User: What surface does this nanobody cover on its target, a DUF86 domain-containing protein from Pseudomonadota?
Target: MIQTRLPDYLDHMRQAATDACDFVDGLSKEDFVGDKRTQQAVVMSLIIIGEAATKVMDQHGDFAQSHPDIPWRAMRGMRNRIAHGYFDINLDVVWDTIQIALPDLLKHLKAL
Starting nanobody: EVQLVESGGGLVQAGGSLRLSCVASGISISVLLMAWYRQPPGNERDWVATIYRDTIKYADSVKGRFTVSRDNAKNTLYLQMNSLEPEDTATYYCWDIWDDIWGQGTLVTVSS

Predicted complex (target, then binder):
Amino acid sequence: MIQTRLPDYLDHMRQAATDACDFVDGLSKEDFVGDKRTQQAVVMSLIIIGEAATKVMDQHGDFAQSHPDIPWRAMRGMRNRIAHGYFDINLDVVWDTIQIALPDLLKHLKAL
Amino acid sequence: EVQLVESGGGLVQAGGSLRLSCVASGISISVLLMAWYRQPPGNERDWVATIYRDTIKYADSVKGRFTVSRDNAKNTLYLQMNSLEPEDTATYYCWDIWDDIWGQGTLVTVSS
């Protein structure tokens, strides 16, 4: 029987990053700021990424340490920040995360 | 413990230059979404620039005058400020956005 969930956590991160990028594809920042449904969808994707990263750090710490080009700790921090500040979500931070960071994160996750 | 420490602030005449440093400890800046902000006396913090890996965004007010760079070996983020004007007077902060960690700031004063 499988004794590790590492491949599952990595797949969850890849899928959530792909989804978030897809949800905003073709949108301007002004479109995103006015689209509450898309905002909530990408926020959920970021939470999934952070939860999976937390599982990798907690259950597969050696793997996380051997791949320092992936921001494991910062993704947990991102998830915690979103969960704590639910009613005061900073849309500029969310937008920049998706536009600037997620494509690169996905590239690194796929190379694993 | 993650810490950010800014330095390099000081008094400079209009038209001059300064380079600010933000030294990080406890985390590698190479995989962080980081920003420079500034707080003019008696005012709110204003965004200056955001960096993730090789991608950098600048506020319109500083574009062409300020340059962000990073030295991963020294775990240091830099802000090169050229053609300084009195309105650039502020306390400058670096910010680890996902971890929500700020430095203590470094004061820049630009005199006429």

Expert: It covers a mostly helical patch, where the target's P71, A74, M78, V93 and I100 offer nonpolar surface among the charged D69, R81, D96 and D104. All structures and outcomes here are computed predictions, not measurements. Numbering runs sequentially along each chain, without an antibody scheme.

User: Is predicted binding stronger or weaker with the nanobody edits S30R/I56T/I97Y/D100G?

Expert: Stronger, and this design becomes the parent sequence. In CDR1, R30 adds a salt bridge to the target's D69 and a hydrogen bond to the P68 backbone. In CDR3, Y97 keeps isoleucine's packing on target V93 and hydrogen-bonds to D96. G100 largely gives up contact with target R81, and T56 makes no steady contact. The new polar bonds may explain the gain, but no edit is isolated.

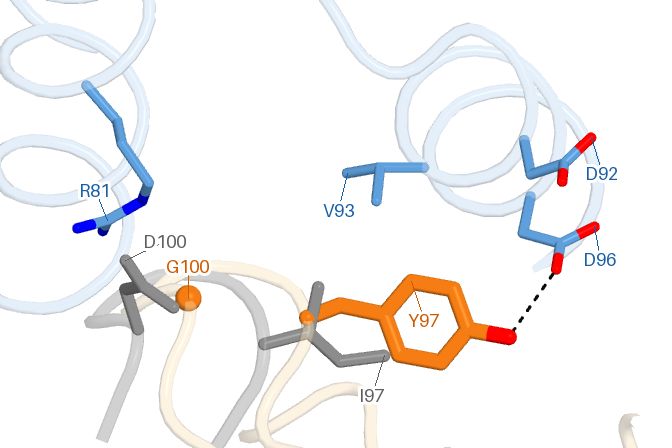
I97Y/D100G near target R81, V93 and D96, with old side chains gray, new ones orange and target residues blue. Dashes in these pictures mark polar contacts in a single prediction; the discussion ignores those that don't recur across predictions.

User: Does G26T/I27V/L33E/Y97F impair binding?

Expert: Yes, predicted binding is badly impaired, and no reliable pose emerges. In the parent sequence, G26 and I27 lie by target R73, and CDR1's L33 rests on D96, T97 and I100. Glutamate there could repel target D96, while F97 lacks the hydroxyl to bond with it.

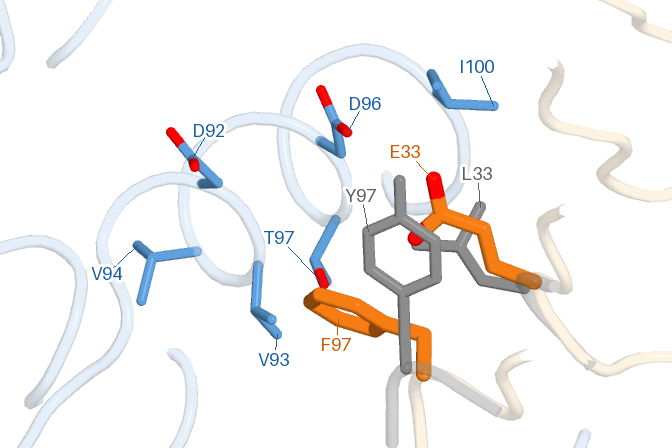
Y97F/L33E laid onto the parent sequence's pose, near target V93, D96, T97 and I100.

User: In the model, does L33Q/Y97K tighten or loosen the complex?

Expert: It loosens it greatly, leaving the placement uncertain. Lysine might pair with target D96, but the design gives up both a leucine against target I100 and a ring against V93. Lost nonpolar packing is a plausible cause.

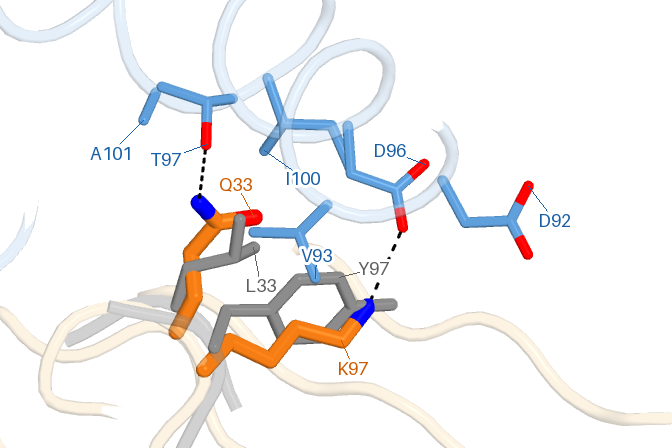
Y97K/L33Q near target V93, D96, T97 and I100.

User: After R53G/G100P, does the nanobody bind more or less avidly?

Expert: Far less avidly, the prediction suggests. R53, in CDR2, forms salt bridges with the target's D69 and D104, and glycine loses them. P100 packs on target R81, but the nanobody's L33 and W98 lose contact with target I100 and P71, respectively.

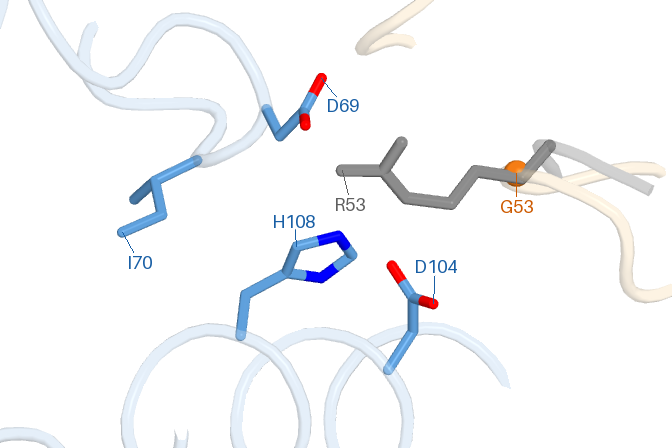
R53G near target D69 and D104.

User: Stronger or weaker for R30F/R53Y/W98Y/G100I?

Expert: Much weaker in the prediction, with no dependable pose. Both arginines that pair with target D69 become uncharged rings. CDR3's W98, which nestles against target A74, M78 and A101 and hydrogen-bonds to T97, shrinks, while G100 gains bulk near target R81. Any of these could contribute.

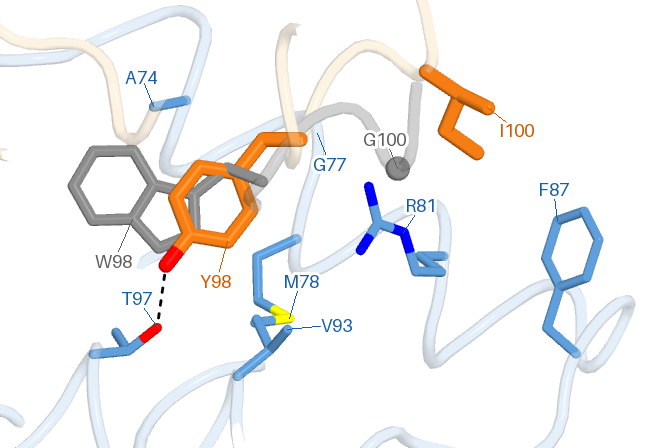
W98Y/G100I near target A74, M78, R81 and T97.

User: Does R53G alone impair binding?

Expert: Yes, predicted binding is impaired. The salt bridges from position 53 disappear, as do the hydrogen bonds from R30 to the target's P68 backbone and from Y52 to its D104. The arginine seems to steady its neighbors too. The drop is smaller than with R53G/G100P, suggesting that proline carries its own cost.

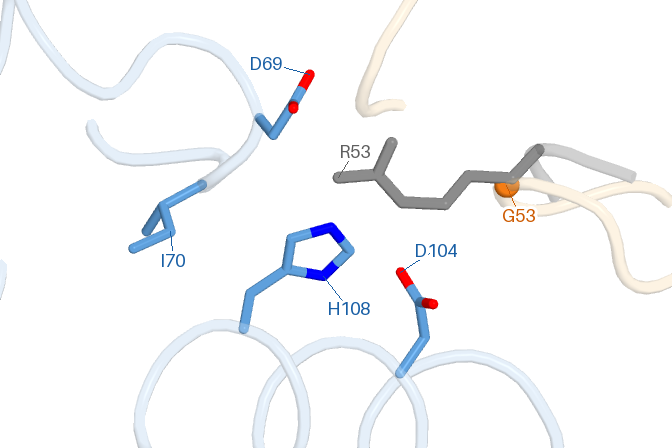
R53G alone, near target D69, D104 and H108.

User: Does L32F/T50F/R53N/D99L tighten or loosen the modelled complex?

Expert: It loosens it sharply, and no convincing pose is found. The edits remove the charges that pair R53 with the target's acids and D99 with its R73. They also put large rings where L32 and T50 only graze the target, which might cause crowding.

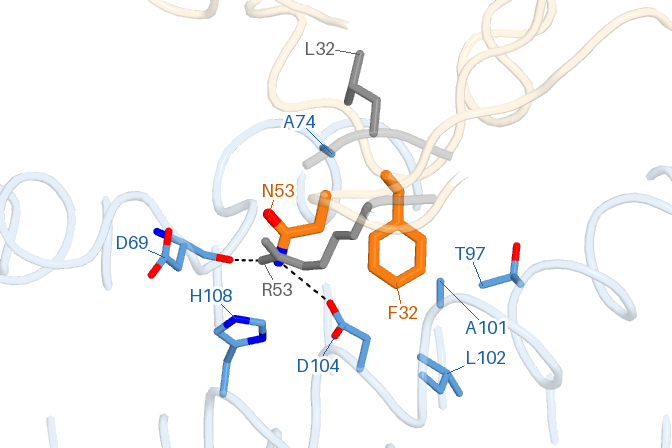
R53N/L32F near target D69, A74 and D104.

User: With L32Q, does it bind more or less avidly?

Expert: More avidly, according to the prediction, so Q32 joins the parent sequence. Both leucine and glutamine merely brush target A74 from CDR1. Meanwhile I27 loses contact with target R73, and Y52 loses its hydrogen bond to D104. The contacts do not explain the gain.

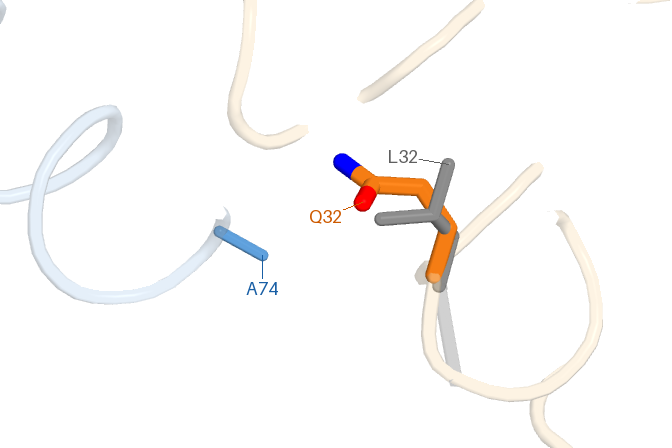
L32Q beside target A74.

User: Is Y52V/R53K/T55N/K57R a stronger or weaker binder?

Expert: Much weaker, as modelled. Within CDR2, Y52 spans the target's I100, A101 and D104, whereas valine reaches only I100. K53 keeps the salt bridge to target D104 and gains a hydrogen bond to H108, but loses the D69 bridge. N55 loosens its hold on target I100, and R57 preserves lysine's bridge to D96. Keeping the charges is apparently not enough.

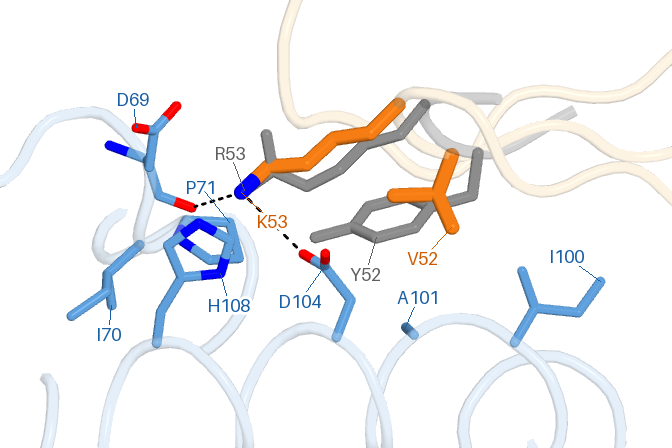
R53K/Y52V near target D69, I100, A101, D104 and H108.

User: Does I29L/G100N impair binding?

Expert: No, it improves predicted binding, and both edits enter the parent sequence. N100 packs on the target's R81, which glycine hardly reaches. Position 29 has no steady contact before or after, so asparagine is the more visible explanation, though leucine could help indirectly by shaping CDR1.

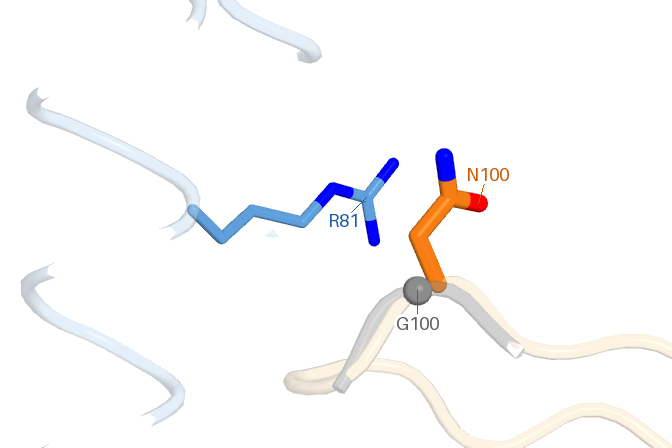
G100N beside target R81.

User: Does N100K tighten or loosen the computed complex?

Expert: It loosens it. Lysine still lies against target R81, but brings like charges together, a possible penalty. The backbone hydrogen bond to R81 shifts from the nanobody's Y97 to its D99, and its W95 leaves target V93, hinting that CDR3 settles differently.

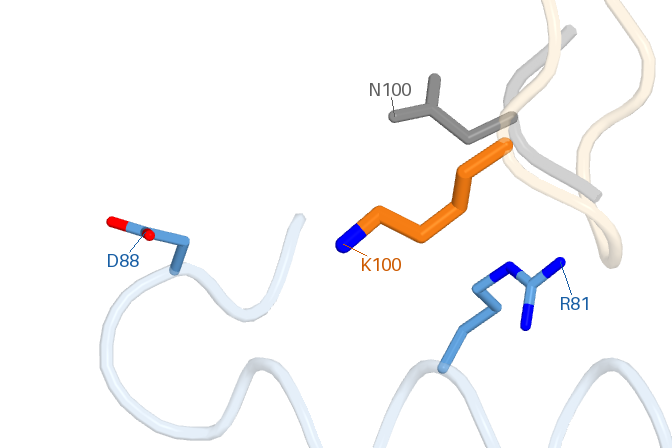
N100K near target R81 and D88.

User: After Y52N, is binding more or less avid?

Expert: Less avid, the model suggests. Asparagine keeps contact with target A101 but misses I100 and D104, and neighboring R53 loses the hydrogen bond it now makes to target H108. The broad ring probably covers this helix better than a short side chain can.

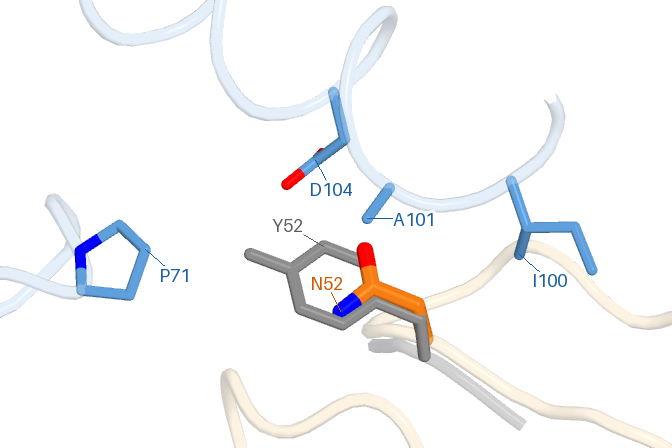
Y52N near target I100, A101 and D104.

User: Stronger or weaker with R53H/W95D?

Expert: Far weaker, by prediction. Histidine, shorter and mostly neutral, only skims target D104 and forms no salt bridge. In CDR3, D95 abandons tryptophan's packing on target V93. Y97 also trades its bond with target D96 for contacts with N90, suggesting a wider rearrangement.

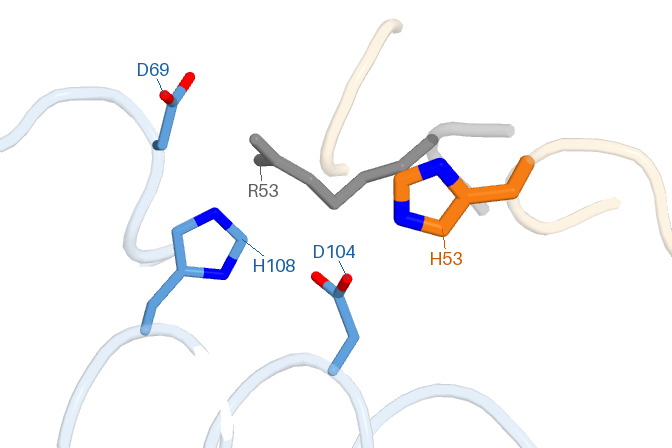
R53H near target D69, D104 and H108.

User: Does Y97N/W98H impair binding?

Expert: Yes, severely in the model. N97 still touches target V93 and hydrogen-bonds to T97, but lets go of D96. H98 retains target A74 while losing M78, T97 and A101. New polar bonds seem a poor exchange for the surface those large rings cover.

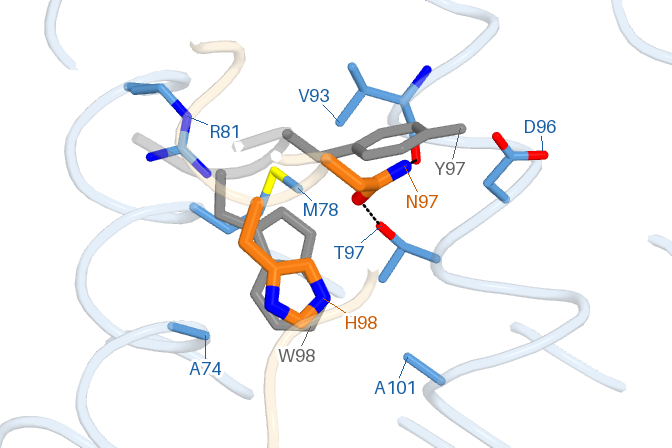
W98H/Y97N near target A74, M78, V93, D96, T97 and A101.

User: Does V31F/Y97R/W98T/N100Q tighten or loosen the predicted complex?

Expert: It loosens it drastically, with no trustworthy pose. The same CDR3 rings are removed, V31 grows where it already meets the target's D69 and P71, and N100 lengthens beside target R81. Losing the rings is a likely factor, though the edits cannot be separated.

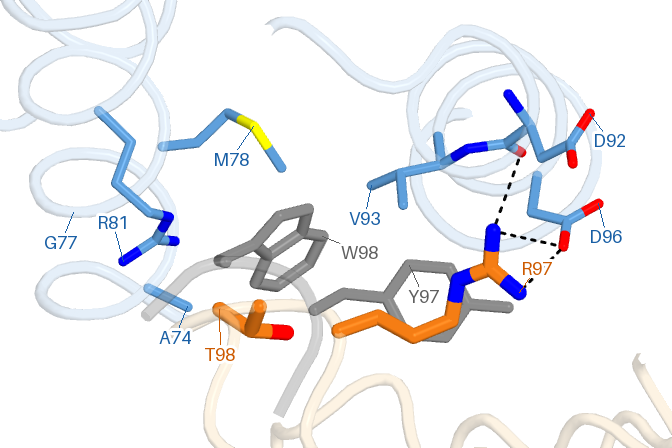
W98T/Y97R near target A74, M78, R81, V93 and D96.

User: With L33N, does it bind more or less avidly?

Expert: Much less avidly, the prediction indicates. Leucine sits against the target's D96, T97 and I100, while asparagine just brushes V93. The nanobody's T50 also loses target I100, and Y97 swaps D96 for N90. This single edit suggests that leucine's nonpolar bulk organizes the surrounding interface, consistent with the designs carrying E33 or Q33.

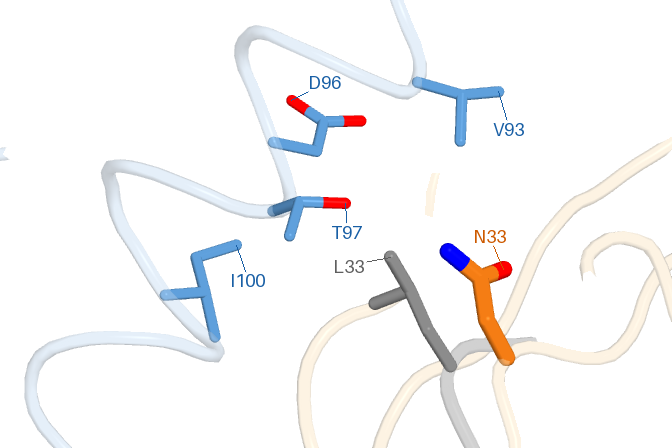
L33N near target V93, D96, T97 and I100.

User: Which design comes out best overall?

Expert: The one carrying I29L/S30R/L32Q/I56T/I97Y/D100N relative to the start. Its predicted binding is far better, and its interface is modelled with confidence.
Final nanobody: EVQLVESGGGLVQAGGSLRLSCVASGISLRVQLMAWYRQPPGNERDWVATIYRDTTKYADSVKGRFTVSRDNAKNTLYLQMNSLEPEDTATYYCWDYWDNIWGQGTLVTVSS

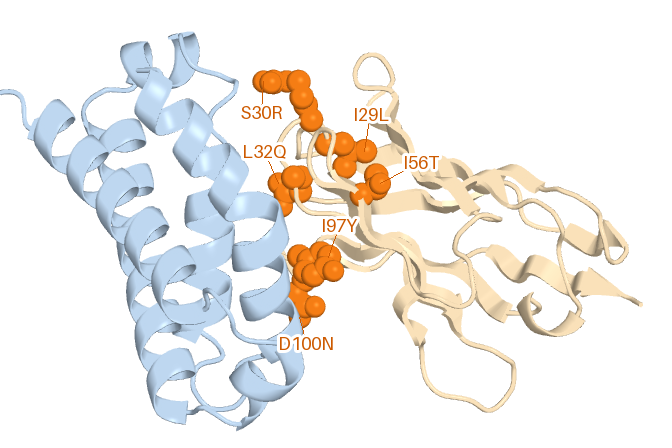
The whole final complex, with the target pale blue, the nanobody pale orange and side chains that differ from the start as orange spheres.

User: What does this target want from a binder?

Expert: The predictions favor a nonpolar center bordered by complementary charges. Leucine at nanobody position 33 and tyrosine at 52 cover the helix around target I100, and arginine at 53 spans its D69 and D104. Single edits support each of these. Combined edits also point to tryptophan at 98 against target A74 and M78, and tyrosine at 97 over V93 and D96.

Around them, the best design pairs R30 with target D69, K57 with D96 and D99 with R73, although their separate contributions are unknown. Glutamine is preferred to leucine at 32 for unclear reasons, and neutral asparagine suits position 100. The predictions argue against polar replacements at 33, shrinking the interface rings, replacing R53, and placing lysine, or probably proline, beside the target's R81.